Stepwise changes to a minibinder for TusB

The target was the sulfurtransferase complex subunit TusB from Paraglaciecola.

Target sequence: MILHKLSASPFTSTSLIDCLKRAVTTDKILLTQDAIYTCQLKNAEDLLAPFAPIYCINDDLIARGIKLNQQLYQAVDYAHFVELSLTCKQVISW

Starting binder sequence: GEKKKIEKEISELEEDLIFLDAFFKRDPEKIIYFLTGIDSNGKREPIPFLPSYISEKVYKIFEEVKSKGLDPEEFYKEVKKKIKKLIKELRQ

Predicted complex (target, then binder):
């Protein structure tokens, strides 16, 4: 079980697609910084559904004025980020 | 350009500090081993992407401070001090 951390915008980077090519459905996905904008892409929901829940750093959501209306995504704080990191075998940043 | 790049780097360093504070509060003894890939028994875990997980400059600070052989509390204090110094320098 790997924690995949994404920080780049899906509008300017292929990191999400690259990540999903390597991830297995038991892996965890964490969206940080501009990667939070993934939650506004209708196309991404189908790609991400097998990996649900998709974790999003709450501070980054607040900073961007984004509200999560879908059960696909789950807001987490840094304490939860640490717990995810400790429960996974490794953390990969894309 | 250049100013936006520096502001993004500062933001990443500040987020790294917040993560490290939460990590130290949760499991202070593992902070050295989690970030360097060596467990408490001295065995290396396969954490090949540790540098890409934490910003490159923070990773270099960790390697430098790790060489001092400090206990976890002193290790974290030194790392935090160096990261804060780096942020201050970038803002100048």
């Amino acid at each position: 079980m790997i924690l995949h951390k994404l920080s780049a915008s899906p509008f300017t980077s292929t990191s999400l697609i690259d990540c999903l090519k390597r991830a297995v459905t038991t892996d965890k996905i964490l969206l940080t910084q501009d990667a939070i904008y993934t939650c506004q892409l209708k196309n991404a929901e189908d790609l991400l559904a097998p990996f649900a829940p998709i974790y999003c750093i709450n501070d980054d959501l607040i900073a961007r004025g984004i509200k999560l209306n879908q059960q696909l995504y789950q807001a987490v704080d840094y304490a939860h980020f640490v717990e995810l990191s400790l429960t996974c075998k490794q953390v990969i940043s894309w | 350009g250049e100013k936006k790049k520096i502001e993004k780097e500062i933001s990443e360093l500040e987020e790294d500090l917040i993560f490290l504070d939460a990590f130290f509060k949760r499991d202070p003894e593992k902070i050295i081993y989690f970030l360097t890939g060596i467990d408490s028994n001295g065995k290396r875990e396969p954490i090949p992407f540790l540098p890409s997980y934490i910003s490159e400059k923070v990773y270099k600070i960790f390697e430098e401070v790790k060489s001092k052989g400090l206990d976890p509390e002193e290790f974290y204090k030194e790392v935090k001090k160096k990261i804060k110094k780096l942020i201050k320098e970038l803002r100048q």

Every structure and outcome here reflects a computational prediction of the interface rather than a laboratory measurement.

1. The binder was changed from F to E at position 19, and predicted binding was impaired. F19, in the first helix, had rested against target Y78, F81 and V82, and the variant could not be placed reliably. A carboxylate was probably costly to bury in this nonpolar patch. The starting sequence remained the working design.

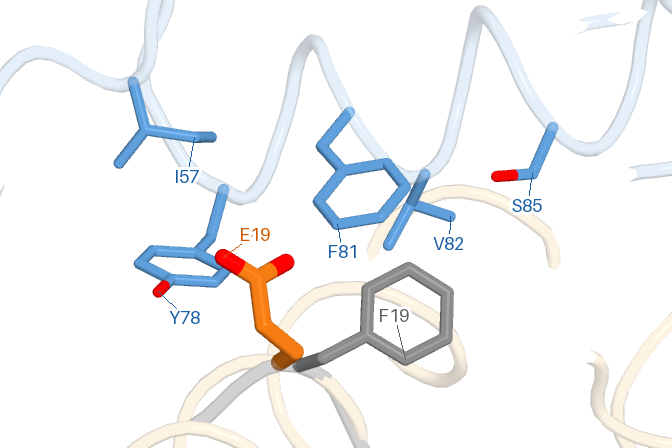
F (gray) to E (orange) at position 19, laid onto the earlier pose, with target I57, Y78, F81, V82 and S85 in blue. Only one of the repeated predictions is pictured each time, with dashes for its possible hydrogen bonds; some don't hold up in repeat predictions, and the text doesn't count them.

2. With R to Y at position 26, the binder was expected to hold the target less avidly. R26 had lain along target V82, E83 and L86 and formed a salt bridge with E83. The variant had no dependable placement, perhaps because tyrosine offered bulk without the complementary charge. R26 was kept.

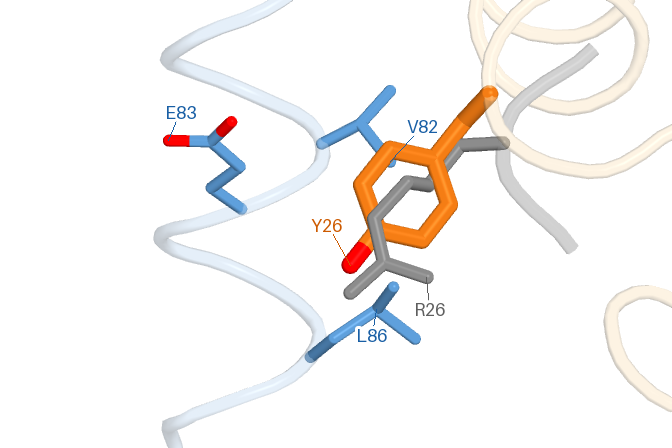
R to Y at position 26, with target V82, E83 and L86.

3. Summary for E to R at position 15, R to L at position 26 and F to S at position 49: a predicted setback. Binder E15 had hydrogen-bonded to target Q33, R26 had paired with target E83, and F49, in a loop, had leaned on target I92. The new binding arrangement was uncertain, and no single change could be blamed. None was kept.

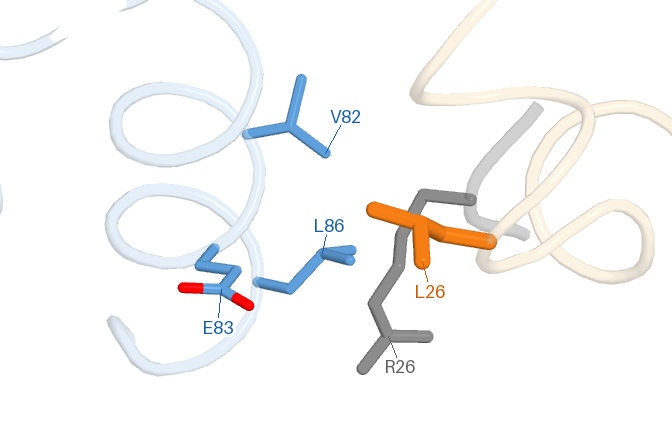
R to L at position 26, with target V82, E83 and L86.

4. The model suggested that A to G at position 22, F to Y at position 23 and F to R at position 34 hindered recognition of the target. Binder A22 had met target Y78, F23 had covered target V82 and L86, and F34 had sat against target S85. No trustworthy complex emerged. A more flexible helix and a more polar binding face were both plausible causes, and the set was dropped.

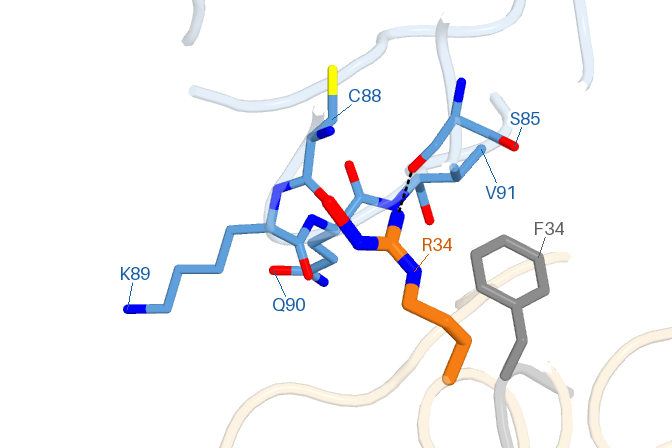
F to R at position 34, with target S85, C88, K89, Q90 and V91.

5. Within the binder, I to K at position 18 increased predicted affinity. The lysine kept the contact that isoleucine had made with target Y78 and added a salt bridge to target D59. Its hydrocarbon stem and charged tip apparently suited a spot between a ring and an acid, although binder S52 lost its backbone hydrogen bond to target S93. This became the working design.

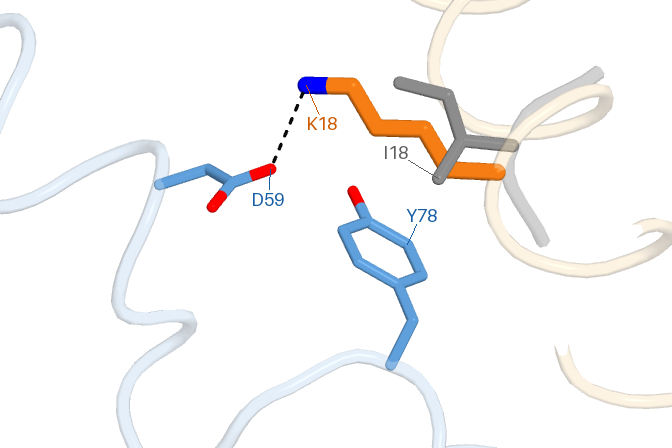
I to K at position 18, with target D59 and Y78.

6. The binder was changed from F to G at position 19, A to L at position 22 and F to M at position 49, and predicted binding was severely impaired. F19 had spanned target Y78, F81, V82 and S85, while A22 had touched target Y78 and F49 target V91. The model could not settle on a placement. Removing the ring at 19 was a likely cause, given step 1, though leucine might also have crowded the target. All three changes were discarded.

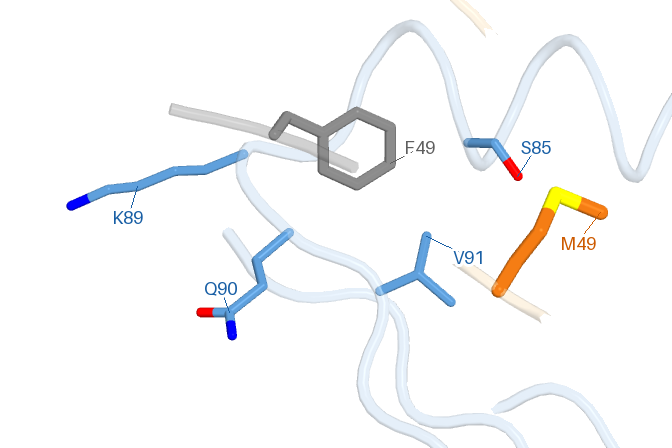
F to M at position 49, laid onto the earlier pose, with target S85, K89, Q90 and V91.

7. With S to E at position 11 and L to Y at position 50, the binder was expected to hold the target more avidly. S11 had only grazed target Q33, whereas E11 lay against it and formed a salt bridge with target R64, despite approaching the like charge of target D60. Neither residue at 50 made a consistent contact in this comparison. The salt bridge offered an explanation, but the changes were not tested separately. Both entered the working design.

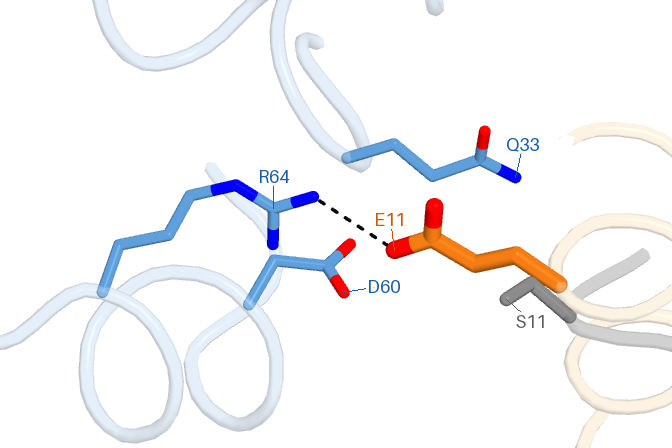
S to E at position 11, with target Q33, D60 and R64.

8. Summary for I to Y at position 47, F to R at position 49 and K to E at position 57: a large predicted improvement. F49 had by now only skimmed target V91. R49 lay along target K89, hydrogen-bonded to the backbone of target S85, C88 and K89, and paired its own backbone with that of V91. Arginine can donate hydrogen bonds to several carbonyls at once, which may have anchored the loop. Binder Y47 gained only a faint contact with target Q90, and position 57 still had no regular partner. Elsewhere, binder E12 and E15 gained hydrogen bonds to target S7 and T32, respectively, and binder P51 met target V91 as binder Y53 left it. The credit belonged to the set, which was carried forward whole.

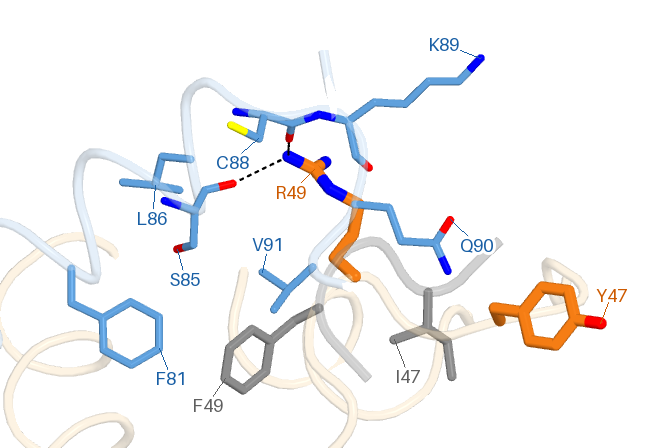
F to R at position 49 and I to Y at position 47, with target S85, C88, K89, Q90 and V91.

9. The model suggested that E to Q at position 15, K to F at position 18 and F to L at position 19 greatly hindered recognition. The old residues had supplied salt bridges to target K5 and D59 and covered the patch around target Y78. The binder shifted, and none of the replacements stayed in contact. Losing charge pairing and aromatic packing together probably unseated the first helix. The working design stood.

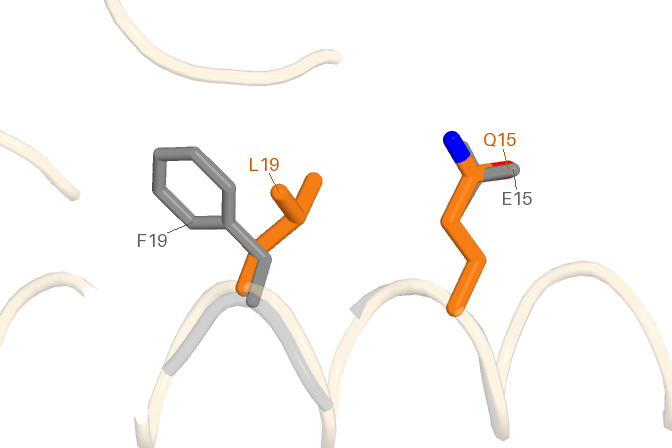
E to Q at position 15 and F to L at position 19, with the old binder laid onto the new pose and no target residue near enough to draw.

10. Within the binder, E to A at position 11 and R to Y at position 49 decreased predicted affinity. A11 made a backbone hydrogen bond to target Q33 but could not pair with target R64. Y49 merely brushed target V91, without arginine's bonds to the target backbone. Either loss could have mattered, and neither change was kept.

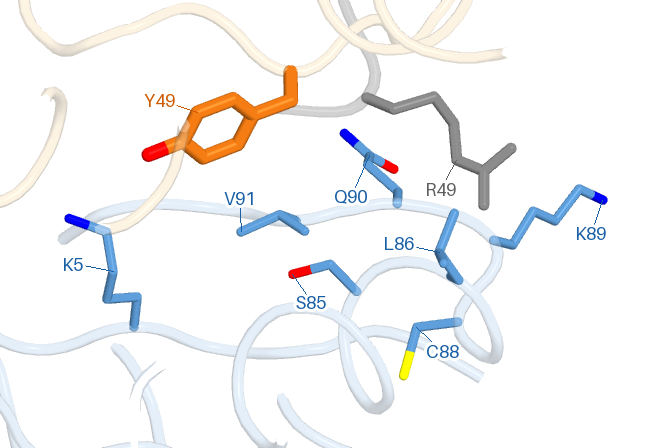
R to Y at position 49, with target S85, C88, K89 and V91.

11. The binder was changed from K to L at position 18, and predicted binding was impaired. Leucine still rested on target Y78, but the salt bridge to target D59 was gone. Lysine had now outperformed both isoleucine and leucine, suggesting that its advantage lay in its charge. K18 stayed.

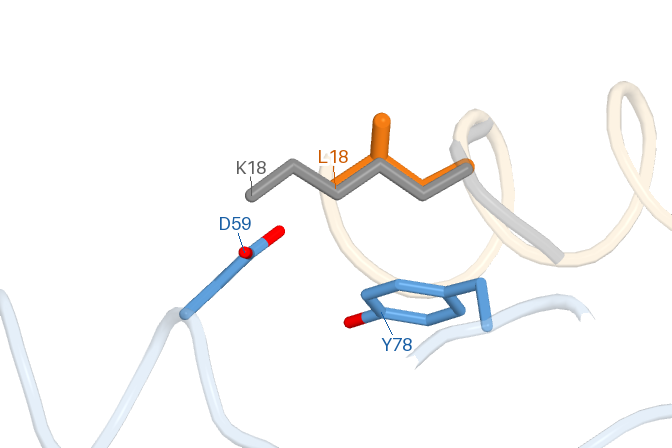
K to L at position 18, with target D59 and Y78.

12. With F to G at position 34, the binder was expected to hold the target far less avidly. F34, in the second helix, had covered target S85 and L86, whereas glycine scarcely reached L86. Binder R26 also lost contact with target L86, and binder K8 and E12 lost hydrogen bonds to target S7. The ring may therefore have braced the wider interface, though glycine could also have loosened the helix. F34 was retained.

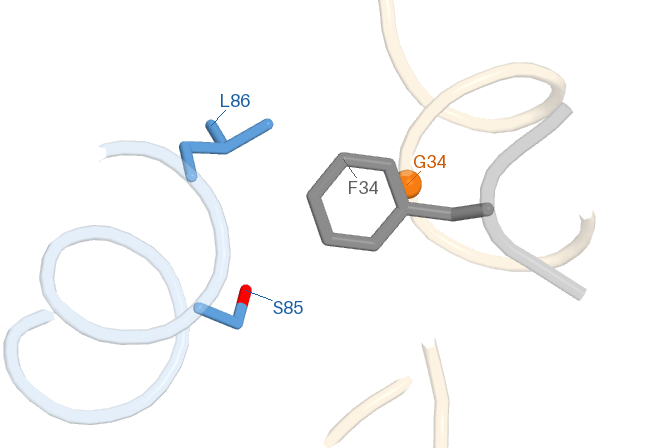
F to G at position 34, with target S85 and L86.

13. Summary for E to S at position 11 and R to F at position 49: a large predicted setback. Both changes restored starting residues. S11 gave up the salt bridge to target R64, and F49 touched target K89 without bonding to the target backbone. Hydrogen bonds from the first helix to target S7 and T32 also disappeared. Packing alone seemed a poor substitute for these polar contacts, and the pair was rejected.

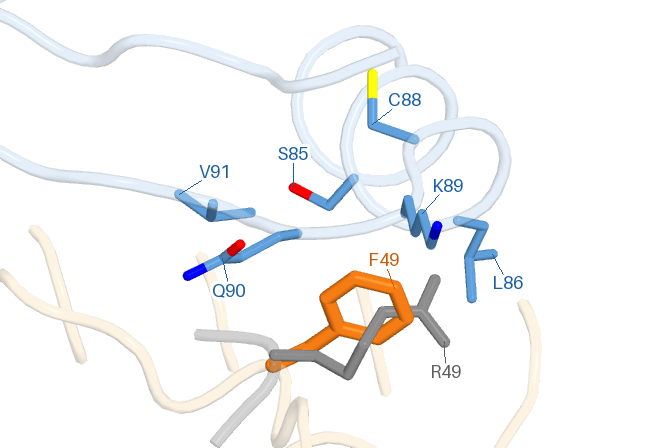
R to F at position 49, with target S85, C88, K89 and V91.

14. The model suggested that P to G at position 48 and R to Y at position 49 greatly hindered recognition. Position 48 traded a marginal contact with target Q90 for one with target K89. Y49 lay against target V91, but the backbone bonds were lost, and binder E15 parted from target T32. The drop was larger than with the same tyrosine in step 10, perhaps because proline had stiffened the loop, although the variants also differed at 11. Neither change was adopted.

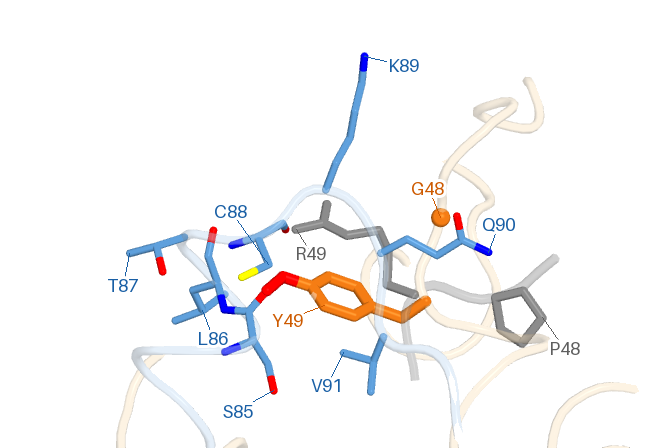
R to Y at position 49 and P to G at position 48, with target S85 through V91.

15. Within the binder, F to Y at position 19 and F to P at position 34 sharply decreased predicted affinity. Y19 stayed against target F81, V82 and S85 and hydrogen-bonded to S85, but left target Y78. P34 had no lasting contact, and the binder moved on the target. Proline probably disturbed the second helix as well as removing the ring, so tyrosine at 19 could not be judged alone. Both were set aside.

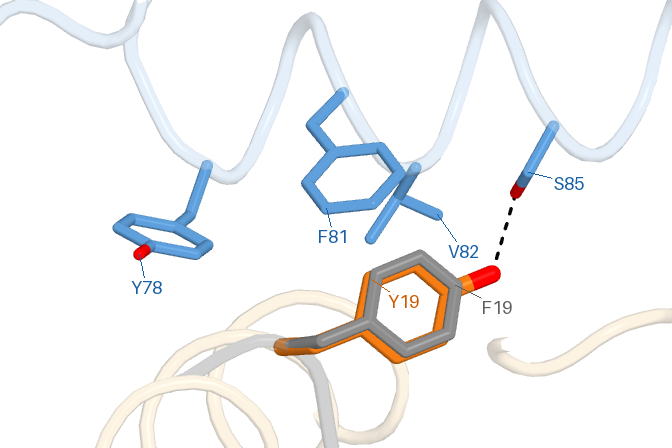
F to Y at position 19, with target Y78, F81, V82 and S85.

16. The binder was changed from E to Q at position 15, and predicted binding was impaired. Glutamine still lay against target T32 and Y78, but the salt bridge to target K5 became a hydrogen bond, and the hydrogen bonds to target T32 and Q33 vanished. The carboxylate's partners apparently outweighed any repulsion from nearby target D60. E15 stayed.

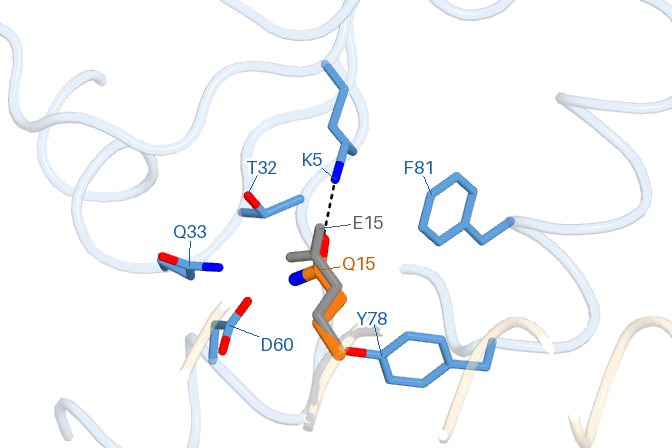
E to Q at position 15, with target K5, T32, Q33, D60 and Y78.

17. With E to K at position 9 and R to F at position 49, the binder was expected to hold the target far less avidly. Position 9 had no regular partner before or after, so direct contacts did not explain any part it played. F49 kept none of arginine's contacts, and binder E12 and E15 lost their bonds to target S7 and T32. New contacts from binder S52 and Y53 to target V91 evidently did not compensate, and the working design was unchanged.

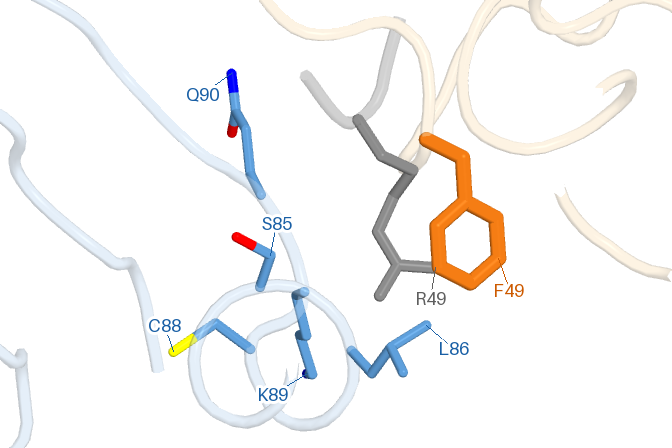
R to F at position 49, with target S85, L86, C88, K89 and Q90.

The best design overall came from step 8 and was predicted to bind far better than the start, with a confidently modelled interface. It carried S to E at position 11, I to K at 18, I to Y at 47, F to R at 49, L to Y at 50 and K to E at 57.

Final binder sequence: GEKKKIEKEIEELEEDLKFLDAFFKRDPEKIIYFLTGIDSNGKREPYPRYPSYISEEVYKIFEEVKSKGLDPEEFYKEVKKKIKKLIKELRQ

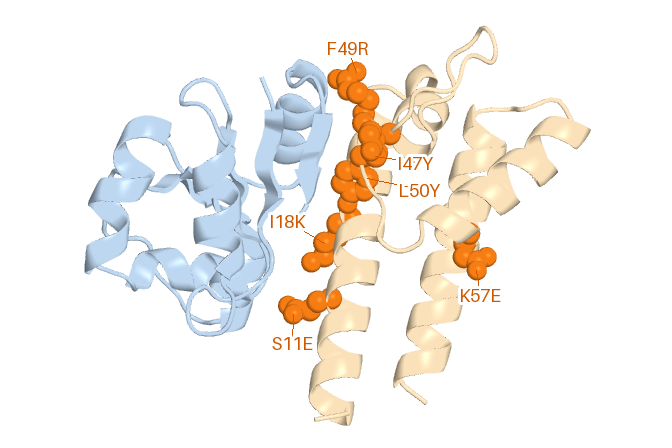
The whole final complex, with the target pale blue, the binder pale orange and the side chains that differ from the start as orange spheres.

The predictions favored a nonpolar center over target Y78, F81, V82, S85 and L86. Phenylalanines at binder positions 19 and 34 had the clearest support, with A22 and F23 filling out the patch. Around it they favored complementary charges: binder E15 for target K5, K18 for target D59 and R26 for target E83, each backed by a single change, and E11 for target R64, tested only in combination. Binder K8 and E12 added hydrogen bonds to target S7.

In the loop, the predictions favored arginine at 49, bonding to the backbone of target S85, C88 and K89, with binder Y50 and P51 against target V91. Position 49 was never changed alone, but every variant that replaced its arginine with an aromatic residue fared worse. The predictions also argued against an acid at 19, against the neutral replacements tried at 15, 18 and 26, and against glycine, or probably proline, at 34.